Designing a minibinder for a Burkholderiaceae helix-turn-helix transcriptional regulator

Target sequence: METNPRLTPFTPILEAARSICRSKSSFYDMLDPKSARYDPDLPVPFKIGRNTFVVTEELEQYIQKKIATRCACAAMTSKRLAKGGEK

Starting binder sequence: STFEAVRMLKAIIRSMAKRLKKLGFSDEDIEKLIDEVIDNTDDEALEEFGKYAKKAKNLKTKVKALEVLLKYLPGKLKKRLKKILKKVANS

Here is the predicted structure of the unmutated complex.
């Protein structure tokens, strides 16, 4: 019945941070509204006992949103390079 | 909250930057230490630290707050942090 642990809906926060190439320290900066790194799109973590998790699907959606944003940024960079090589 | 405890931990270690630089730390080394401590301390322990950090107003109490973390850190990092705190307290 419970034969596929890869389908668990929760990701430990350290693993979540590493999946976006961040330390846990940086991940918490991104959650902190007072931080210059604050990202309101980042999944809000929650605790189960002494451990902290994010919803796996929310993390995946966040990553896909960042990929889409990168594509828009890449298009803008190409436009700048096409206009002028050197500034 | 845990991000609040993280913020206080960073502030406390960074407030010791002058002393850490005298021990040979670069700015990059200080930030690496912060990351290692946070990555290796569970969030319940970070929040316990936060309770002490709220009351830490001088070097002595800041060192005492950081010493709370020693109970939870893995052996190599625990030894390293203990040594750093001893040297900072004596400077």
């Amino acid at each position: 019945m419970e034969t596929n642990p890869r389908l668990t809906p929760f990701t430990p926060i350290l693993e979540a941070a590493r999946s976006i190439c961040r330390s846990k320290s940086s991940f918490y900066d991104m959650l902190d509204p007072k931080s210059a790194r604050y990202d309101p799109d980042l999944p809000v973590p929650f605790k189960i006992g002494r451990n902290t998790f994010v919803v796996t699907e929310e993390l995946e959606q966040y990553i896909q949103k960042k990929i889409a944003t990168r594509c828009a940024c890449a298009a803008m960079t190409s436009k700048r390079l096409a206009k002028g090589g050197e500034k | 909250s845990t991000f609040e405890a993280v913020r206080m931990l960073k502030a406390i270690i960074r407030s010791m930057a002058k002393r850490l630089k005298k021990l040979g730390f670069s700015d990059e080394d200080i930030e690496k230490l912060i990351d290692e401590v946070i990555d290796n301390t569970d969030d319940e322990a970070l929040e316990e630290f936060g309770k002490y950090a709220k009351k830490a107003k001088n070097l002595k109490t800041k060192v005492k707050a950081l010493e709370v973390l020693l109970k939870y850190l893995p052996g190599k990092l625990k030894k390293r942090l203990k040594k750093i705190l001893k040297k900072v307290a004596n400077s």

All structures and changes in binding described here were computational predictions, and none was checked by experiment.

1. The first candidate carried T2N+R7K, and the predicted effect was strongly negative. In the binder's first helix, T2 had rested against target Y28, while R7 had formed a salt bridge with target D32 and lain against the like-charged K34. Lysine kept the charge but lacked arginine's broad guanidinium group, and asparagine was more polar than threonine. No reliable bound structure emerged, so neither mutation could be singled out.

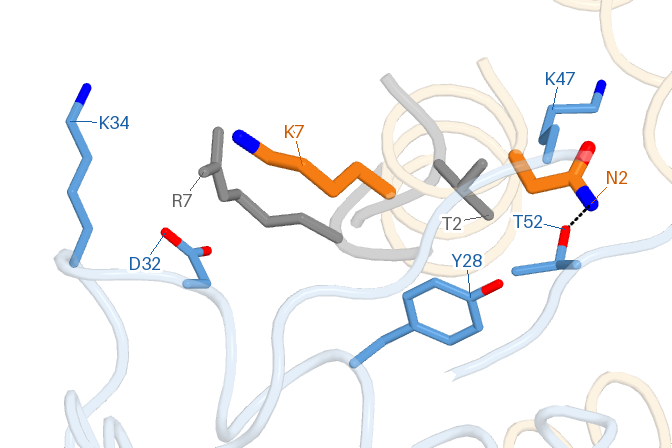
T2N+R7K is shown near target Y28, D32 and K34, with old side chains in gray, new ones in orange and target residues in blue. Each close-up shows one of several predicted models, with close polar atoms joined by dashes; the text counts only contacts that most of the models share.

2. F3I, also in the first helix, gave a better predicted binder. The phenylalanine had lain against target Y28, D32 and P33; isoleucine kept Y28 and D32 but exchanged P33 for L31. A compact, branched side chain probably fitted the hydrophobic surface of Y28 and L31 better than a flat ring did. This candidate became the working design.

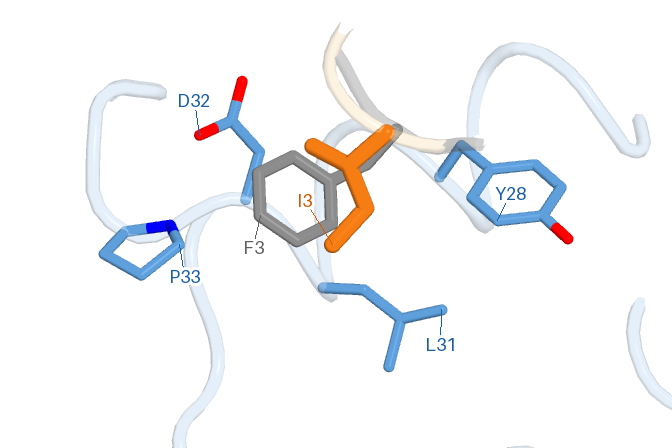
F3I is shown with target Y28, L31, D32 and P33.

3. For I3E, the predicted effect was negative. Glutamate still touched target Y28 but lost isoleucine's contacts with L31 and D32. A carboxylate was likely a poor match for a greasy patch bordered by an acidic residue, and the working design kept I3.

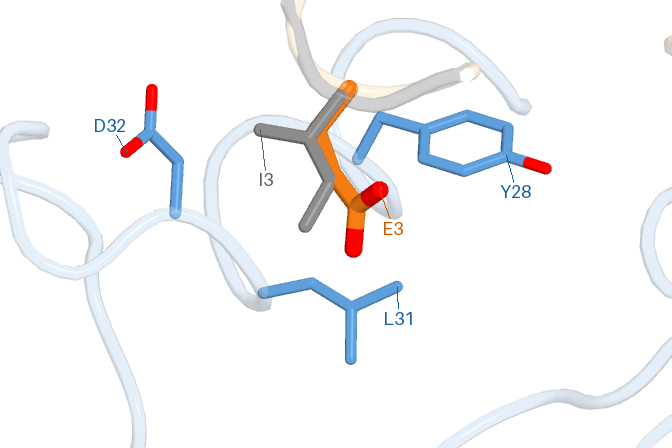
I3E is shown with target Y28, L31 and D32.

4. I3M+I38E made a much poorer predicted binder. In the binder's second helix, I38 had packed against target K24 and S25 and hydrogen-bonded to K24 through its backbone. Glutamate put a charge into that close contact, while methionine offered the Y28 and L31 patch a more flexible chain. Either might have been costly, but the complex could not be modelled with confidence.

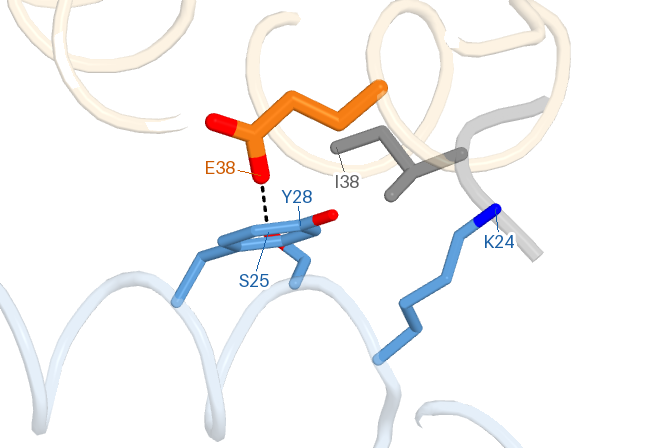
I38E is shown with target K24, S25 and Y28.

5. The predicted effect of K10L+T41D was sharply negative. Binder K10, in the first helix, had hydrogen-bonded to the side chain and backbone of target S25 and formed a salt bridge with D29, bonds that a leucine side chain could not make. Binder T41, in the loop after the second helix, had offered a backbone hydrogen bond to target K24. With no dependable placement of the binder, the two effects could not be separated.

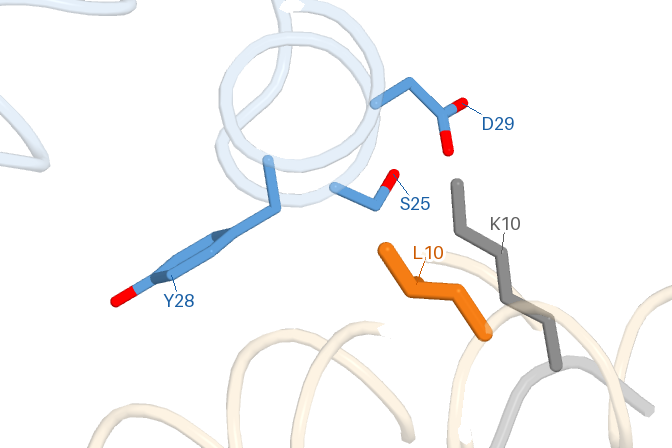
K10L is shown with target S25, Y28 and D29.

6. E47Q, in the binder's third helix, yielded a poorer predicted binder. The glutamate had formed a salt bridge with K47 on a strand of the target, whereas glutamine only grazed that lysine. Since the two side chains were nearly the same size, the comparison pointed to the negative charge as the useful feature.

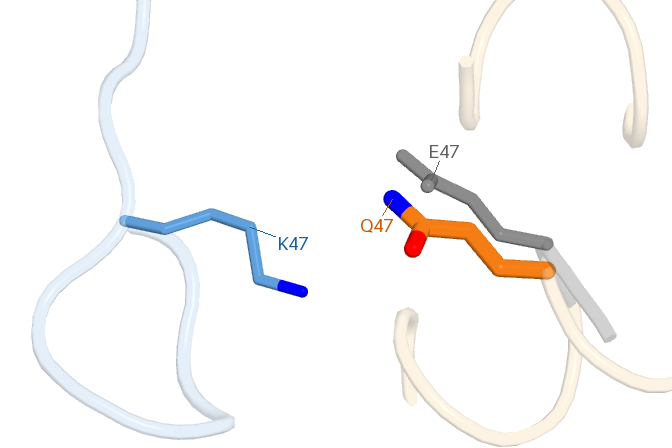
Binder mutation E47Q is shown with target K47.

7. With D35N+D43M, the predicted effect was strongly negative, and the binder's position became uncertain. D35, in the second helix, had leaned on target S23. D43, in the third, had formed a salt bridge with target K24, hydrogen-bonded to Y28 and T52, and packed against Y28. Methionine could not reproduce that polar network, a plausible cause of the decline, although D35N was not tested alone.

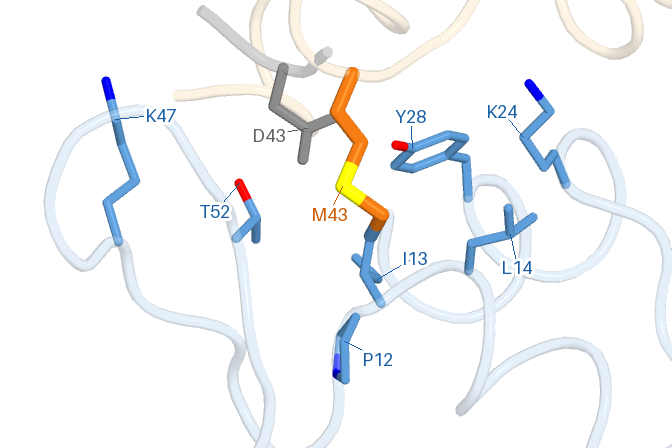
D43M is shown among target residues including K24, Y28 and T52.

8. E44K+E47Q was a far poorer predicted binder. E44, in the binder's third helix, had formed a salt bridge with target R50, and lysine placed a positive charge beside that arginine instead. Binder Q47 held no lasting contact, and binder D43 lost its links to target K24 and Y28. Because E47Q alone had cost less, E44K appeared to add to the damage, probably through repulsion.

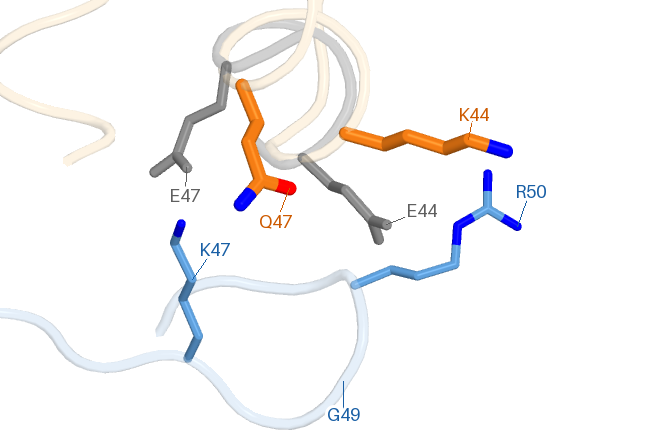
Binder mutations E44K+E47Q are shown with target K47, G49 and R50.

9. L46S had a large negative predicted effect. This third-helix leucine had only brushed target K24, and serine made no persistent contact. Nearby, binder D43 stopped packing against target Y28 and gained a hydrogen bond to the backbone of T52. The direct contact seemed too slight to explain the result; leucine may instead have supported the helix that presented D43.

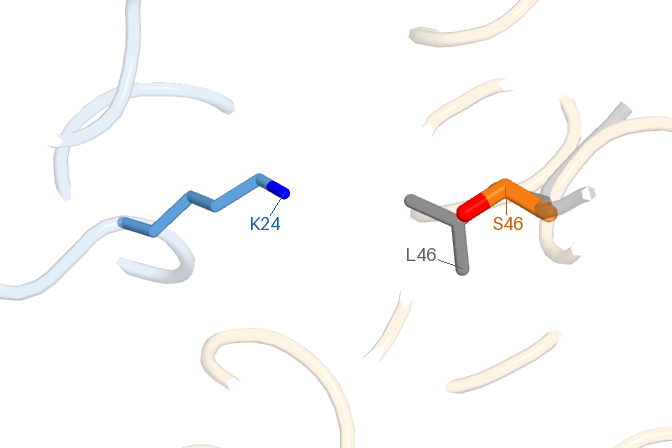
L46S is shown with target K24.

10. L46D likewise produced a much poorer predicted binder. Aspartate formed no stable contact with the target, despite the opposite charge on K24. Binder D43 moved against target R50 and gave up its bonds to K24 and Y28. Both polar replacements had thus disturbed D43, suggesting that hydrophobic bulk at position 46 helped hold it in place.

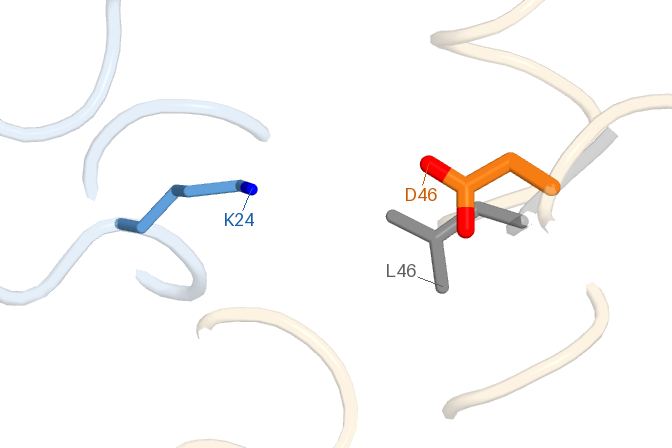
L46D is shown with target K24.

11. For V6E+E44D, the predicted effect was heavily negative. V6, in the binder's first helix, had packed against the ring of target Y28, where a charged side chain would probably be costly to bury. E44D kept the charge facing target R50 but shortened its reach. No trustworthy complex was obtained, leaving each mutation's share unknown.

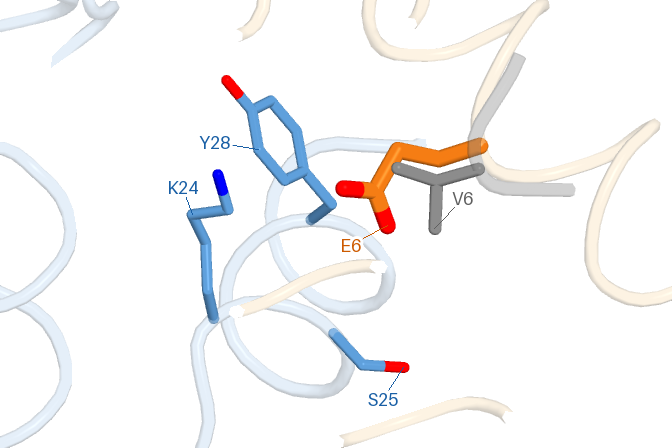
V6E is shown with target K24, S25 and Y28.

12. R7Q+D42E left predicted binding essentially unchanged. Binder Q7 gave up the salt bridge with target D32, escaped the like charge of K34 and hydrogen-bonded to D29. In the binder's loop, D42 had paired with target R50, while the longer E42 only skimmed K24 and N51. The salt bridges were apparently dispensable, or their loss was offset. The working design stayed as it was.

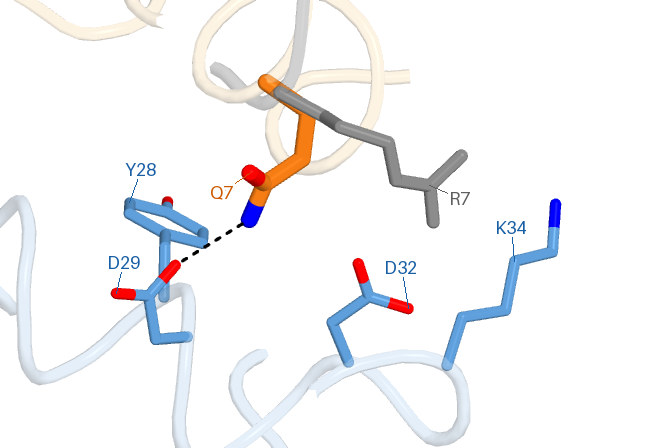
R7Q is shown with target Y28, D29, D32 and K34.

13. R7Q+D39N was a poorer predicted binder. Q7 again hydrogen-bonded to target D29, this time also touching D32. In the binder's second helix, N39 kept the aspartate's hydrogen bond to the backbone of target K24 but lost its packing against L14. The tolerance of R7Q in candidate 12 cast suspicion on D39N, though the different partner mutations prevented a firm conclusion.

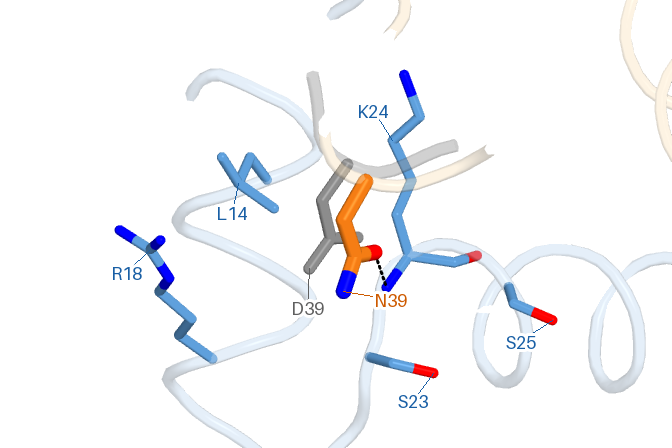
D39N is shown among target residues including L14 and K24.

14. The predicted effect of K10A+D43G was severely negative, and no credible binding arrangement was found. Alanine removed the amine that had engaged target S25 and D29, and glycine removed the carboxylate that had joined target K24, Y28 and T52. Glycine may also have loosened the third helix. Two polar anchors disappeared together, so their individual worth remained unresolved.

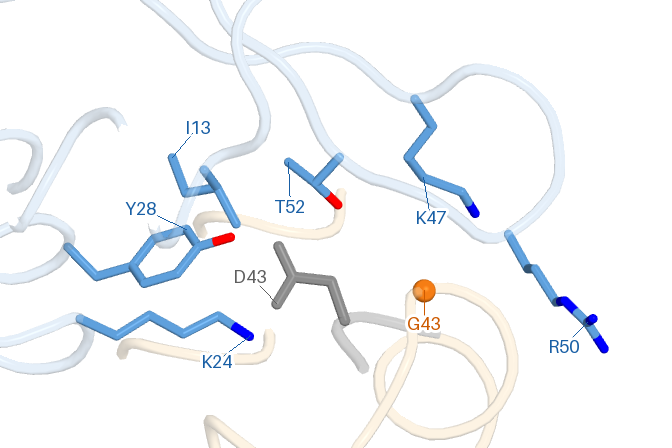
D43G is shown among target residues including K24, Y28 and T52.

15. I38V+D42P had a positive predicted effect. The smaller V38 preserved isoleucine's packing against target K24 and S25, along with its backbone hydrogen bond to K24. P42 abandoned the salt bridge with target R50 and made only glancing contact with K24. These contacts did not explain the gain; proline may have stiffened the loop leading into the third helix, but neither mutation was isolated. Both entered the working design.

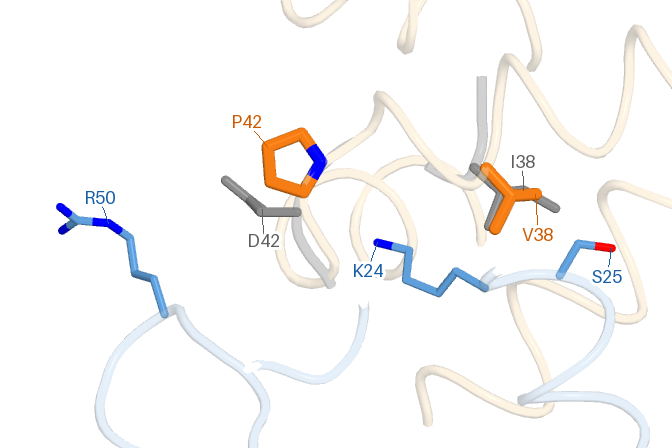
I38V+D42P is shown with target K24, S25 and R50.

16. K10R+E47D gave a better predicted binder. R10 retained the hydrogen bonds to target S25 and the salt bridge with D29, while its packing shifted from S25 to D29. Binder D47 kept the salt bridge with target K47 on a shorter side chain, and binder V6 gained contact with target S25. Preserving both charges while adjusting their geometry may have improved the fit. The pair was carried into the working design.

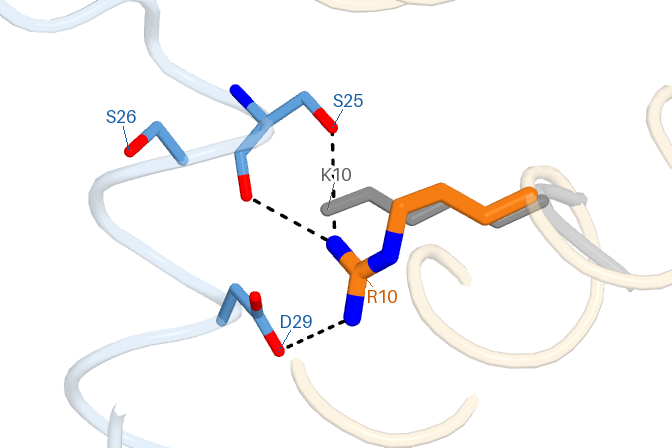
K10R is shown with target S25, S26 and D29.

17. For D39L+E44Y, the predicted effect was about neutral. Binder L39 still packed against target L14 but could not hydrogen-bond to the backbone of K24, and Y44 lay against target R50 as the glutamate had. Binder V6 and D35 lost contact with target S25 and S23, respectively. Leucine against leucine, or an aromatic ring against arginine, may have compensated. Neither mutation was kept.

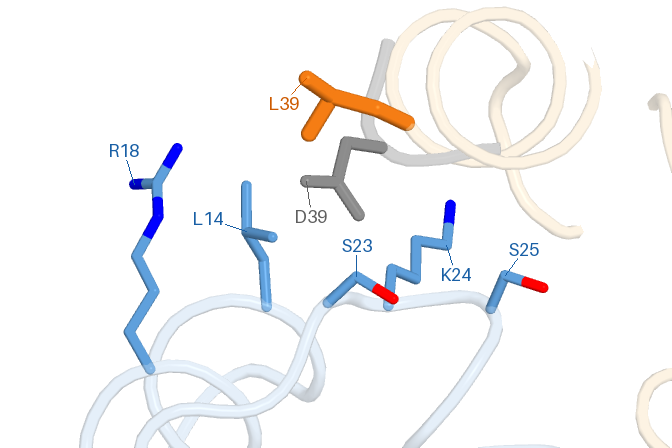
D39L is shown among target residues including L14 and K24.

18. R10F+E44D resulted in a poorer predicted binder. F10 touched target S25 and D29 but supplied neither arginine's hydrogen bonds nor its salt bridge, while D44 stayed against target R50. Binder D35 gained a hydrogen bond to target S25, and binder V6 lost contact with that serine. The missing polar bonds at position 10 were the likelier cause, although E44D could have contributed.

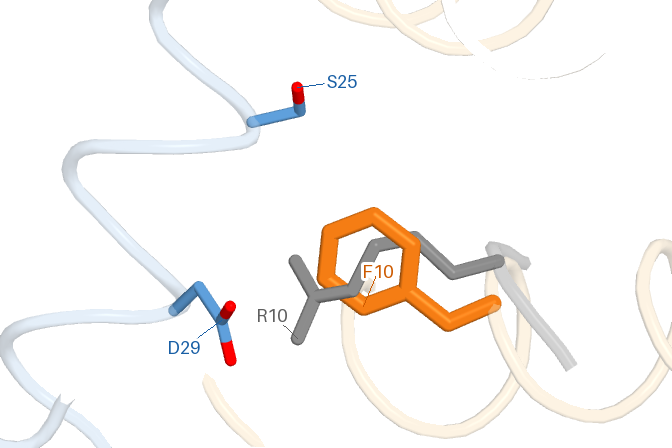
R10F is shown with target S25 and D29.

19. With D39S+D43E, the predicted effect was negative. The small S39 only brushed target L14, S23 and K24, losing aspartate's packing and hydrogen bond. E43 kept the salt bridge with target K24 and the hydrogen bond to Y28, but not the one to T52. Binder T2 also lost a hydrogen bond to target K47, and V6 its contact with target S25. The shorter acid may have fitted position 43 more precisely, though the loss could equally have come from position 39.

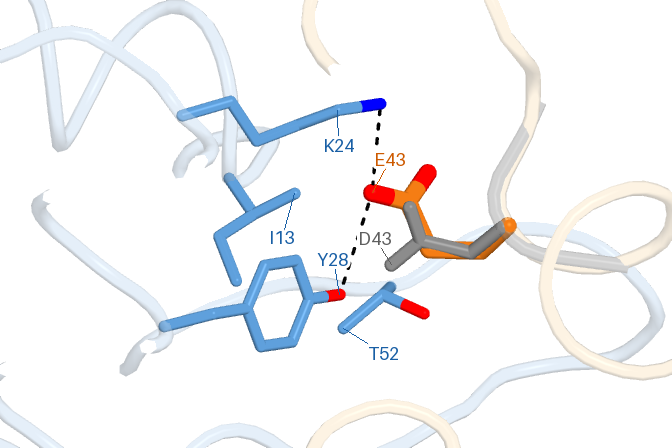
D43E is shown with target I13, K24, Y28 and T52.

The best design overall was candidate 16, which combined F3I+K10R+I38V+D42P+E47D. It was a far better predicted binder than the starting design, and its interface was modelled with confidence.

Final binder sequence: STIEAVRMLRAIIRSMAKRLKKLGFSDEDIEKLIDEVVDNTPDEALDEFGKYAKKAKNLKTKVKALEVLLKYLPGKLKKRLKKILKKVANS

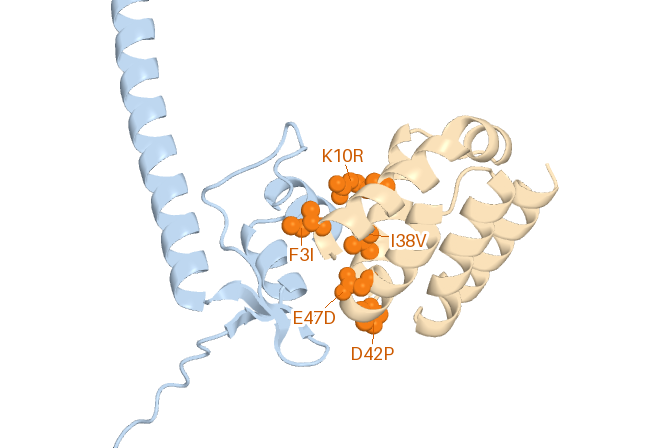
The whole final complex is shown with the target in pale blue, the binder in pale orange and side chains that differ from the start as orange spheres.

Taken together, the predictions favored a binder that surrounded the target helix bearing K24, S25, Y28 and D29 with hydrophobic packing and well-placed charges. On the binder's first helix, they favored isoleucine at position 3 against target Y28 and L31, with V6 beside Y28. Position 10 suited a positive hydrogen-bond donor for target S25 and D29, arginine in the best design. On the second helix, a branched hydrophobic residue at 38 covered target K24 and S25, and position 39 fared best in designs that kept it against target L14.

On the third helix, the predictions favored aspartate at 43 to link target K24, Y28 and T52, leucine at 46 as its likely support, and an acid at 47 facing target K47. The salt bridges from binder positions 7 and 42 appeared less important, and the best design had proline at 42.

The clearest things to avoid were an acid at binder position 3, serine or aspartate at 46, loss of the charge at 47, and lysine at 44 beside target R50. Evidence from paired mutations also argued, less directly, against acids at 6 and 38 and against removing the polar side chains at 10 and 43.